Designing a minibinder against an SgcJ/EcaC family oxidoreductase

A phenylalanine on one of the target's strands was the landmark of this site, offering a flat aromatic surface beside a strand edge available for backbone pairing. The target was an SgcJ/EcaC family oxidoreductase from Nocardioides, possibly just one domain of it, and the binder had 88 residues.

Target sequence: MVVLGLVAAALLAWAARGDDASAKPSSQPVVLSGDDATAAVDAAAKAAETIVAVSWQDYDQEVDEAAALMTQDFATKYRATAADIKDAFVADKTVVQARVVAQGVTHATRTEVQALVFLNQYISKDGGDTTYTPYRALVTVIHTQDGWVVSNLDTK

Starting binder: MSKDDKLYKKIYDAVKEVLGFEEEDLTMLIAIIATVVLKFFGITKSSDIKELKAEKISDNEIRIYIVDINGNEYYFIIKGKNFSLEKA

In silico complex, binder last:
């Protein structure tokens, strides 16, 4: 039902609302391409799958794993949102699975890449019927010594 | 399962012509992705497009050639799950 979809959407929306760093539409096509941009887009897409996919059974562990993919500032906002929804998520025995179906760069510099990621979200409660929710996310990753790290995720 | 969006429908019709009737789900998916990407880059209405033509490059690659009303030329390319919008 709509309530489960709203909980998962709220987690994504709250994770994305942190800063006004969300990208505005650009009137220019992306010019940059190359191996670095491809690696960053792939990291952004894999991170989006990890962040979106959460099970009630392993909730705290999966929140920790998702937060480990983020900058400290973004992880703080993400954890606050995750804490706010935890009781309802666990009470409903919610399982969220996610799969990326398309990905591409929208903006890139040497140290910061913004990717548009299309993913399918599959939600079930207490082993019940699975609902399908298509989402798109604008994911920002920054290049650090630890690789590409998520600094923002905004649903579009 | 049509969208009322005229840009989506224009892209859908072009992709359907090159993929055929048996690939309805893939045609819808590619048309949705291309529509969202074009709108993200400021091509928001079907009237912004002077020319649009799809081409099947291979079993896993579609290209959509686009000329906007100002004469700028672009390729929307999707290969597997990876897409790009490139200036021609």
């Amino acid at each position: 039902m709509v309530v489960l979809g709203l909980v998962a959407a709220a987690l994504l929306a709250w994770a994305a609302r942190g800063d006004d760093a969300s990208a505005k539409p650009s009137s220019q096509p992306v010019v940059l391409s190359g191996d670095d941009a491809t690696a960053a887009v792939d990291a952004a897409a894999k991170a989006a799958e990890t962040i979106v996919a959460v099970s009630w059974q392993d909730y705290d562990q999966e929140v920790d794993e998702a937060a480990a993919l983020m900058t400290q500032d973004f992880a703080t906002k993400y954890r606050a949102t995750a804490a706010d929804i935890k009781d309802a998520f666990v009470a409903d025995k919610t399982v969220v699975q996610a799969r990326v179906v398309a990905q591409g760069v929208t903006h890139a510099t040497r140290t910061e890449v913004q990717a548009l990621v299309f993913l399918n979200q599959y939600i079930s409660k207490d082993g019940g019927d699975t609902t399908y929710t298509p989402y798109r996310a604008l994911v920002t990753v920054i290049h650090t010594q630890d690789g590409w790290v998520v600094s923002n995720l905004d649903t579009k | 399962m049509s969208k009322d969006d005229k840009l989506y429908k224009k892209i859908y019709d072009a992709v359907k012509e090159v993929l055929g009737f048996e690939e309805e789900d893939l045609t819808m998916l590619i048309a949705i992705i291309a529509t969202v990407v074009l709108k993200f880059f400021g091509i928001t209405k079907s009237s912004d497009i002077k020319e649009l033509k799809a081409e099947k490059i291979s079993d896993n690659e579609i290209r959509i050639y686009i000329v906007d009303i100002n004469g700028n030329e672009y390729y929307f390319i999707i290969k597997g799950k990876n897409f790009s919008l490139e200036k021609a």

Nothing here was made or assayed, and all structures and binding outcomes were computed.

At the start, the binder's helix 2 lay against that phenylalanine, target F118, and reached across to target T106. The binder's strand 4 and the adjoining loop formed backbone hydrogen bonds with target Q103. Each candidate carried a few swaps made in the best design so far, initially the starting binder. All swaps were in the binder.

Candidate 1. V36->E and F40->S changed helix 2, where V36 had packed on target F118 and R136, and F40 on target T106 and L138. The variant was predicted to bind far less strongly than the starting design. No reliable pose emerged. Two nonpolar contacts had given way to a charge and a small hydroxyl, and either could have been responsible.

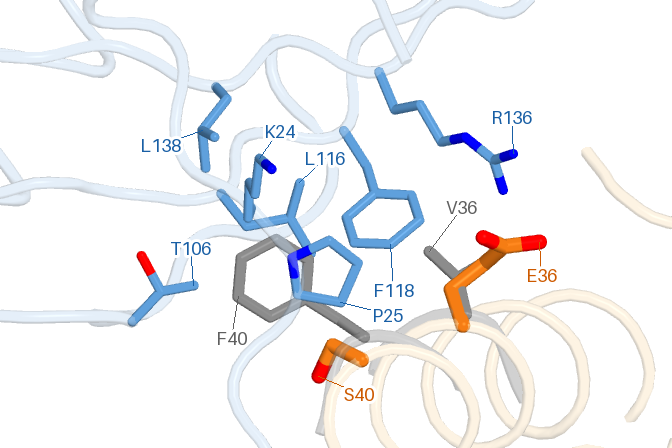
V36->E and F40->S on the earlier pose near target F118, R136, T106 and L138, with old side chains gray, new ones orange and target residues blue. Throughout, dashed lines are the polar contacts of just the one model drawn; a bond that most other predictions lack is treated as absent in the text.

Candidate 2. G42->S and K81->R were both in loops. G42 had no steady target contact, while K81 lay against target Q103 and paired with its backbone. With these swaps, predicted recognition of the target continued about unaltered, and neither was kept. The pose shifted, and R81 retained the pairing while adding another hydrogen bond to Q103 and packing on target V100. S42 stayed out of contact. Arginine apparently served much like lysine, being similarly long and positive.

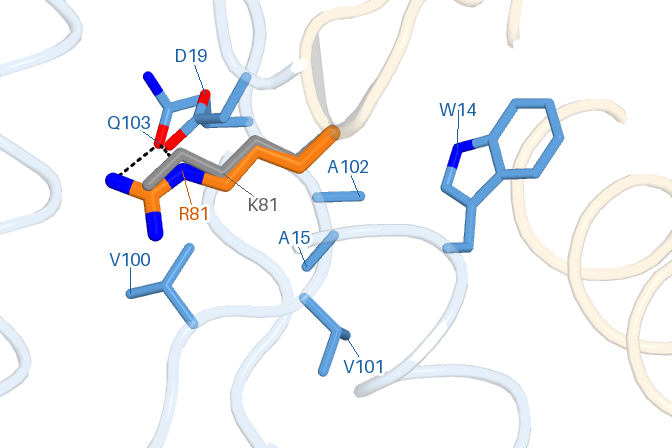
K81->R near target V100 and Q103, with the old binder laid onto the new pose.

Candidate 3. V36->E replaced the valine on target F118 and R136, and I69->E a loop residue with no lasting target contact. The predicted outcome, against the best design so far, was a large loss. The binder could not be placed with confidence. Glutamate might seem a good partner for R136, but burying its charge beside F118 was probably costly. An effect of I69->E on the fold could not be excluded.

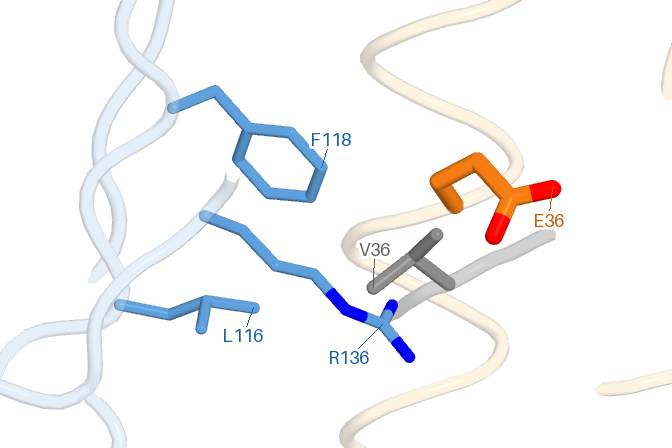
V36->E with target L116, F118 and R136.

Candidate 4. V37->L and F40->H altered helix 2, where V37 only grazed target L116 and F40 rested on target T106 and L138. This variant was expected to bind much more weakly than the best design so far. Its pose was uncertain. The larger leucine may have crowded the helix, or histidine may have fitted poorly.

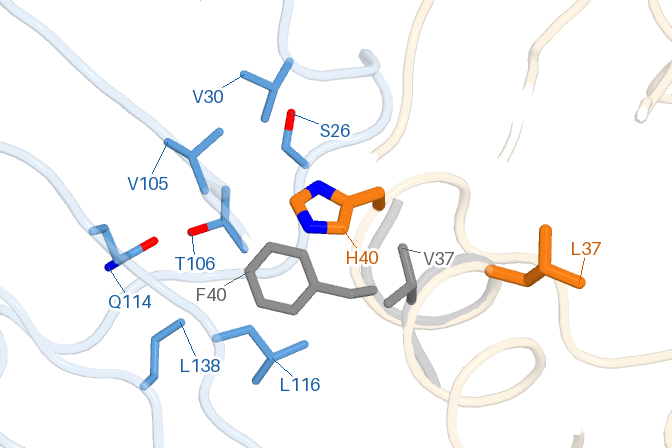
V37->L and F40->H on the earlier pose, near target T106, L116 and L138.

Candidate 5. N82->V and L85->P were in strand 4, where N82 hydrogen-bonded to target Q103 and L85 touched target P29. Modelled recognition deteriorated sharply. No dependable pose was found. Valine has no side-chain group for that hydrogen bond, and proline lacks a backbone NH and tends to disrupt strands, so both swaps were suspects.

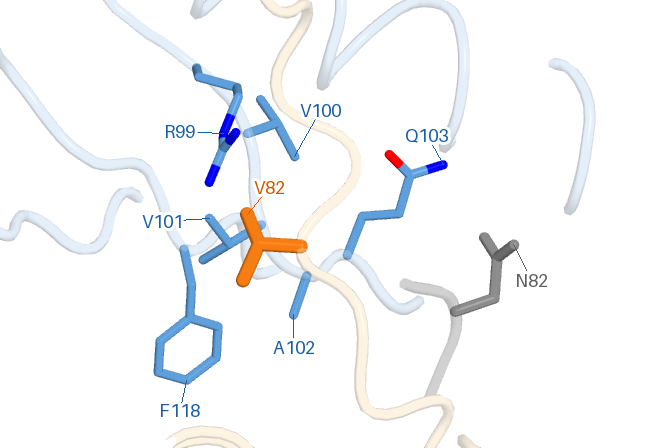
N82->V on the earlier pose, near target A102 and Q103.

Candidate 6. N82->M and F83->L changed neighbours in strand 4. N82 had bonded to target Q103, and F83 had paired with its backbone while packing on target A102, Q103, G104, L116 and F118. The computed result was a heavy loss, with no settled pose. Leucine is nonpolar but probably could not cover what the flat ring had, and methionine gave up the asparagine's amide.

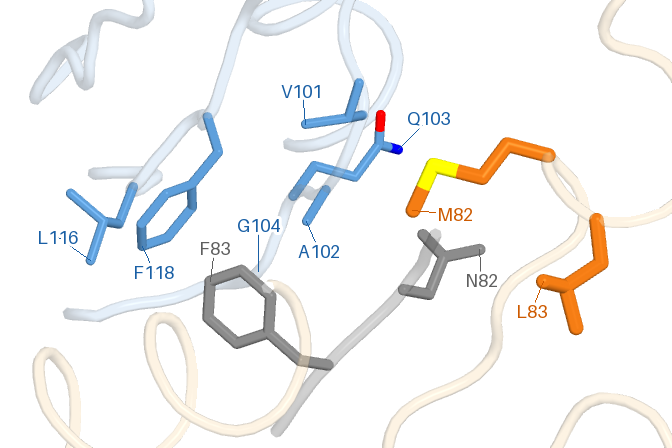
N82->M and F83->L on the earlier pose, near target Q103, G104, L116 and F118.

Candidate 7. V36->W replaced the valine against target F118 and R136, while K81->I and N82->Y replaced two partners of target Q103. Predicted binding was far weaker than for the best design so far. The model gave no trustworthy placement. Tryptophan may have been too bulky for a valine's space, though the changes beside Q103 could equally have done the damage.

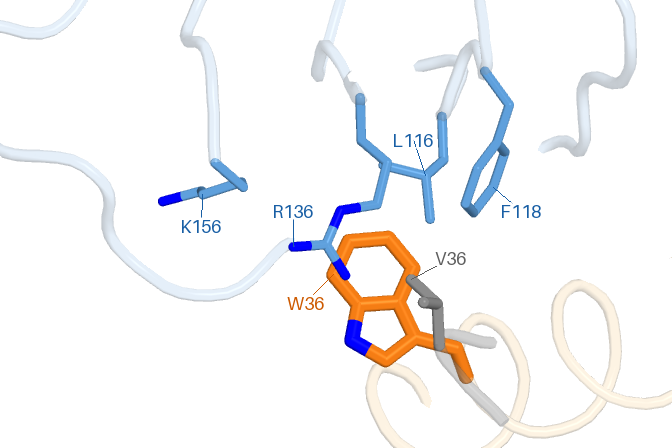
V36->W with target L116, F118, R136 and K156.

Candidate 8. I33->G removed a helix 2 side chain from target A102 and F118, and Y74->V shortened a strand 3 residue that touched target P29. Recognition was predicted to deteriorate greatly, and the pose was left unresolved. Both swaps took away packing surface, and glycine may also have loosened the helix.

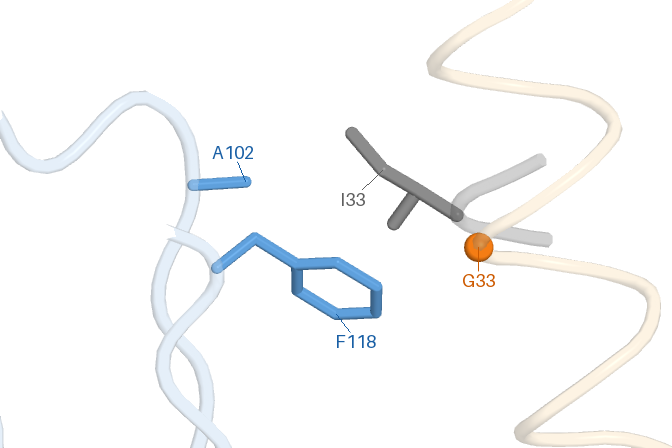
I33->G on the earlier pose, near target A102 and F118.

Candidate 9. F41->I replaced a helix 2 ring on target P29 and T106, and F83->N the ring spanning target A102, G104, L116 and F118. The modelled outcome was a large loss. No convincing complex formed. A small polar amide was probably a poor cover for the largely nonpolar patch under position 83, although two rings had been removed at once.

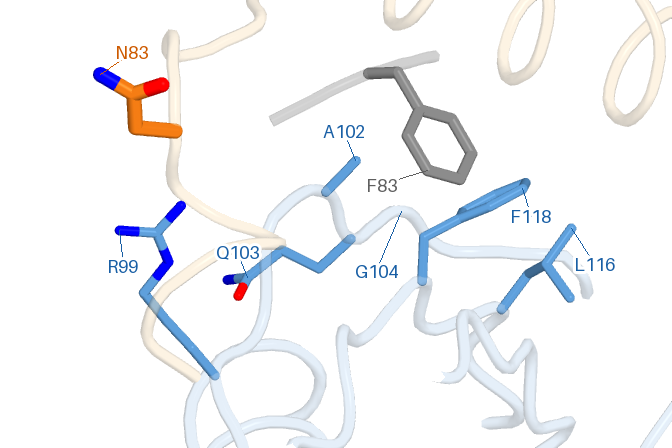
F83->N on the earlier pose, near target A102, G104, L116 and F118.

Candidate 10. I33->Q and F40->Y changed the helix residues lying on target A102 and F118 and on target T106 and L138, respectively. The variant was computed to bind far less strongly than the best design so far. In a shifted pose, Q33 still touched A102 and F118. Y40 kept T106, left L138, reached target A23 and hydrogen-bonded to target Q114. That new bond evidently did not compensate, perhaps because a polar amide now sat against F118.

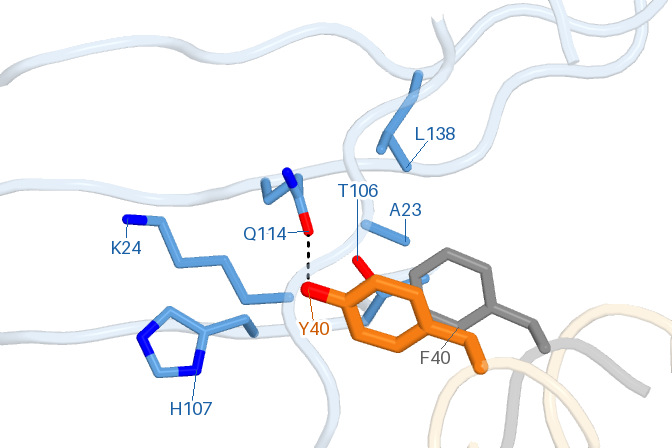
F40->Y with target A23, T106, Q114 and L138.

Candidate 11. F41->L, K81->S and F83->Y changed the ring on target P29 and T106, the lysine along target Q103, and the ring reaching target L116 and F118. Predicted recognition deteriorated. L41 held only T106, and S81 kept just its backbone bond. Y83 retained most contacts but traded packing on L116 for a hydrogen bond to its backbone, while the binder's L29 picked up target V101. The lost packing probably outweighed these additions.

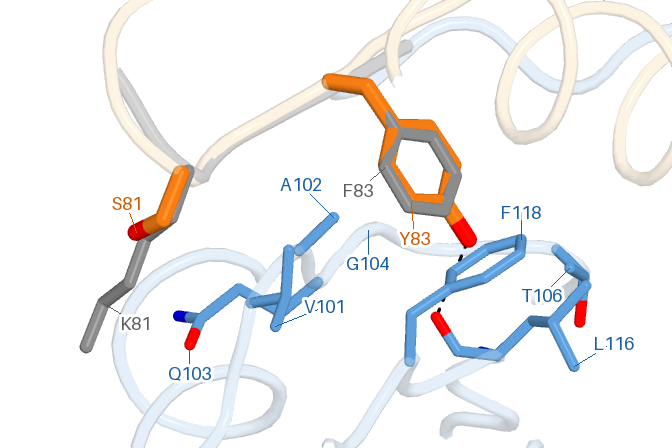
K81->S and F83->Y with target Q103, G104, L116 and F118.

Candidate 12. L29->K changed a helix 2 residue with no steady target contact, Y74->N the tyrosine on target P29, and K81->T the lysine along target Q103. The prediction was a severe loss relative to the best design so far. No pose was well supported. Shortening residues 74 and 81 may have cost packing, but the three effects could not be separated.

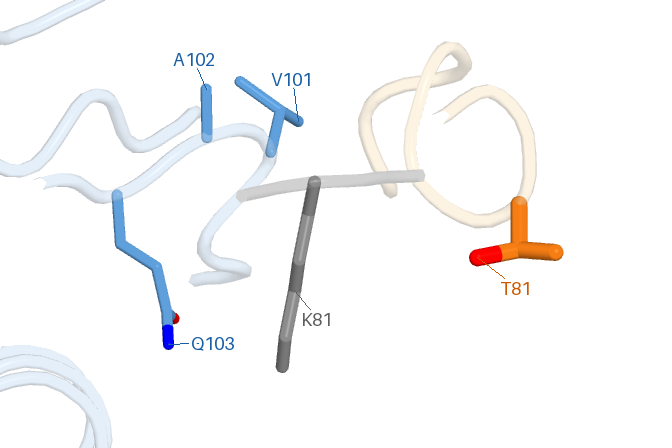
K81->T on the earlier pose, near target V101, A102 and Q103.

Candidate 13. F83->Y and L85->F enlarged two strand 4 residues, the first lying across target A102, G104, L116 and F118, the second on target P29. Binding was expected to be much weaker than for the best design so far, and the placement was unreliable. Y83 had been compatible with a pose in candidate 11, which cast suspicion on the bulkier F85, though the accompanying swaps differed.

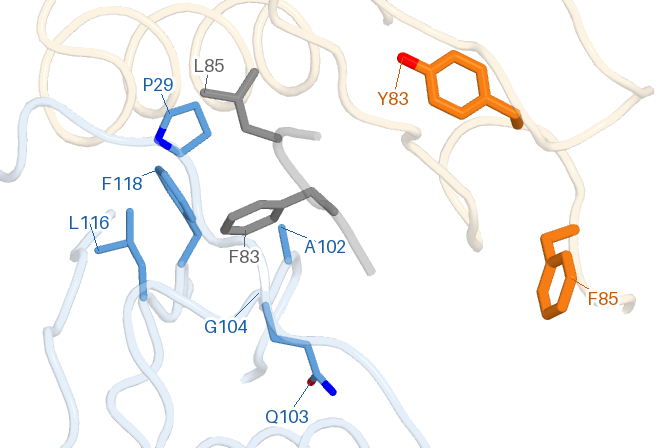
F83->Y and L85->F on the earlier pose, near target P29, L116 and F118.

Candidate 14. F41->A, K81->F and L85->M changed two residues touching target P29, with F41 also on T106, and the lysine paired with target Q103. Modelled recognition fell steeply. The binder found no definite position. Cutting the ring at 41 down to a methyl group was one plausible cause among the three.

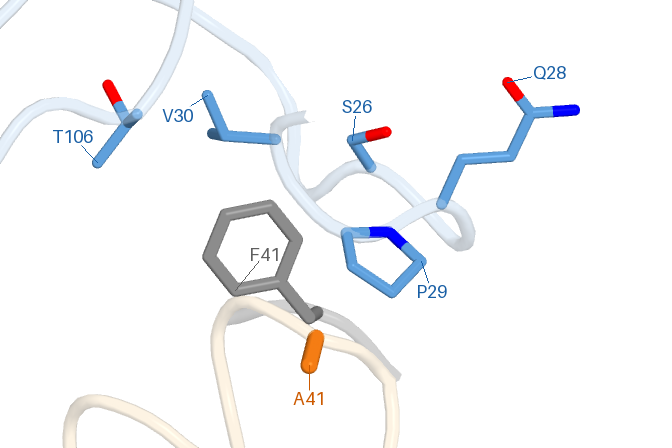
F41->A on the earlier pose, near target P29 and T106.

Candidate 15. I33->Y, F40->K and F41->Y were all in helix 2. I33 had touched target A102 and F118, F40 target T106 and L138, and F41 target P29 and T106. The predicted outcome was a gain, and this became the best design so far.

The pose shifted. Y33 spread over target G104, V105, T106, L116 and F118 and hydrogen-bonded to the V105 backbone. K40 packed on T106 and bonded to target Q114, while Y41 kept P29. The binder's L29 and I32 now met F118, and I32 also met target R136, as V36 left both. K81 moved its packing from target Q103 to V101 and A102, and F83 added a backbone bond to V105. Tyrosine plausibly suited position 33 because its ring could lie over the glycine while its hydroxyl reached backbone, but no variant isolated its contribution.

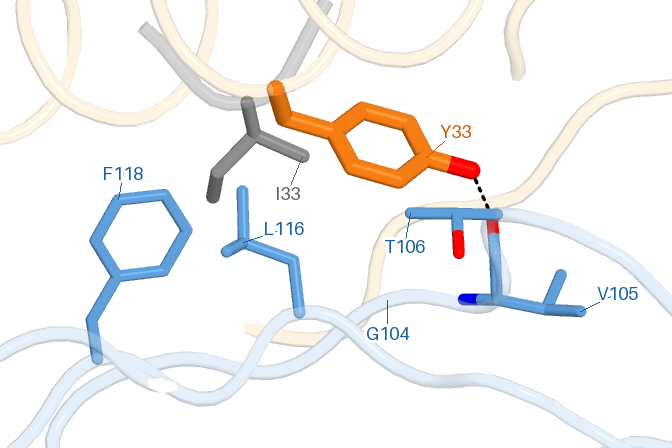
I33->Y with target G104, V105, T106, L116 and F118, the old binder laid onto the new pose.

Candidate 16. K81->W, N82->M and F83->T were made in the new best design. K81 had packed on target V101 and A102, N82 had bonded to target Q103, and F83 had touched A102 and F118. Both K81 and F83 paired with the target's backbone. The variant was predicted to bind far less strongly than its parent, with no credible pose. Backbone pairing probably depended on suitable side chains to hold this segment in place.

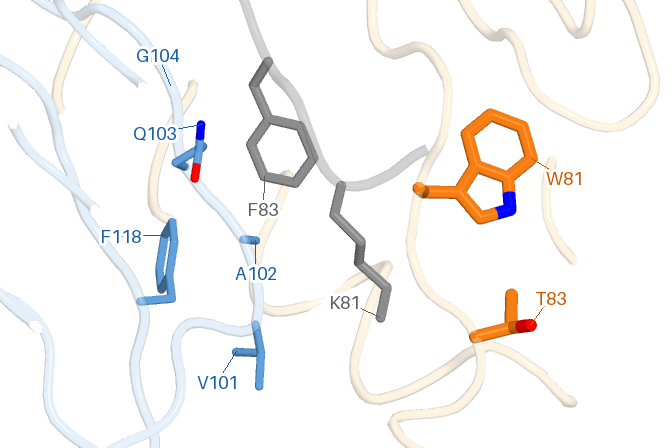
K81->W and F83->T on the earlier pose, near target V101, A102, Q103 and F118.

Candidate 17. K81->G and F83->H replaced the same lysine on target V101 and A102 and the ring on target A102 and F118. Computed recognition deteriorated greatly, and the pose became uncertain. Glycine removed packing and may have made the loop too flexible, while histidine offered a smaller, more polar ring.

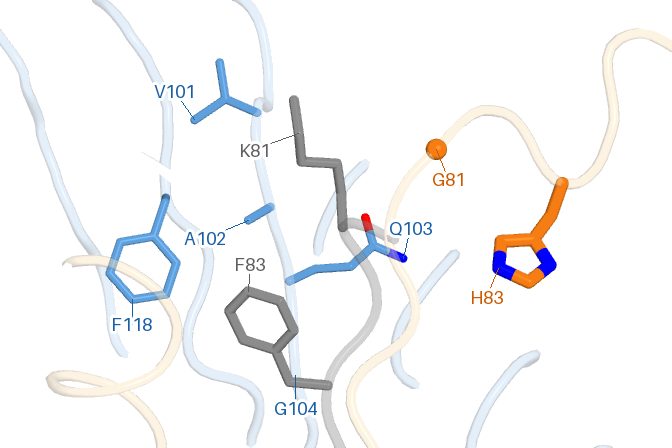
K81->G and F83->H on the earlier pose, near target V101, A102, Q103 and F118.

Candidate 18. L29->W and K40->L changed helix 2, where L29 touched target F118 and K40 packed on target T106 and bonded to target Q114. The modelled outcome was a gain over the best design so far, and both swaps were kept. W29 covered target V101 and A102 as well as F118, which the binder's F83 no longer touched. L40 gave up T106 and Q114 and packed on target P25. Broader nonpolar coverage by tryptophan was a likely reason, although leucine may have contributed.

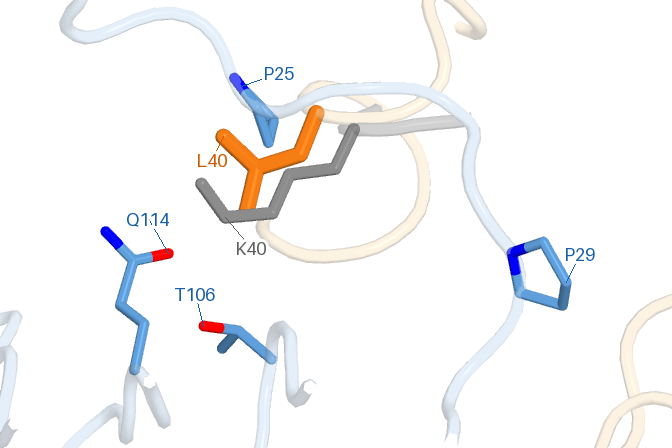
K40->L with target P25, P29, T106 and Q114.

Candidate 18 was the best design overall, with a confidently modelled interface and better predicted binding than the start. It differed from the starting binder by L29->W, I33->Y, F40->L and F41->Y.

Final binder: MSKDDKLYKKIYDAVKEVLGFEEEDLTMWIAIYATVVLKLYGITKSSDIKELKAEKISDNEIRIYIVDINGNEYYFIIKGKNFSLEKA

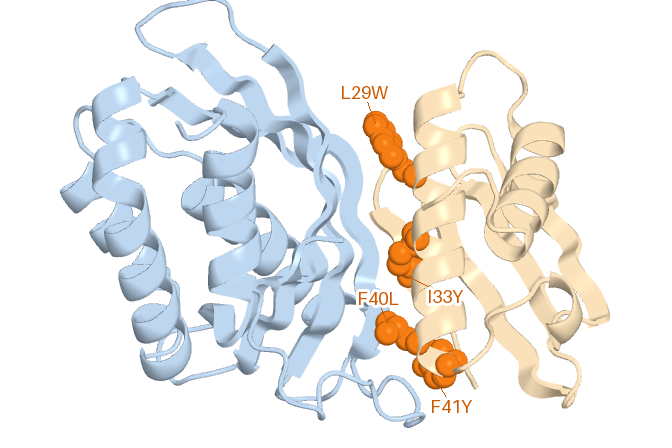
The whole final complex, with the target pale blue, the binder pale orange and side chains that differ from the start as orange spheres.

The predictions favored a binder that covered the nonpolar face around target F118 and paired with the neighbouring strand. On helix 2, that meant large aromatics, with W29 over target V101, A102 and F118, and Y33 over target G104 and L116, bonding to the V105 backbone. Compact nonpolar residues filled in around them: I32 on target F118 and R136, V36 on L116, and V37 on T106. Position 40 accepted lysine or leucine in improved designs, and position 41 fared best when aromatic, although Y41 was not among the final contacts.

Along target Q103 and V105, the predictions favored a long positive residue at binder position 81, asparagine at 82 and phenylalanine at 83. Every candidate that changed 82 or 83 fared worse, as did those with glutamate or tryptophan at 36, glycine or glutamine at 33, or replacements for Y74 or L85. Trading packing for an extra hydrogen bond also looked unpromising. Because swaps always came in groups, these preferences remained inferences from combinations.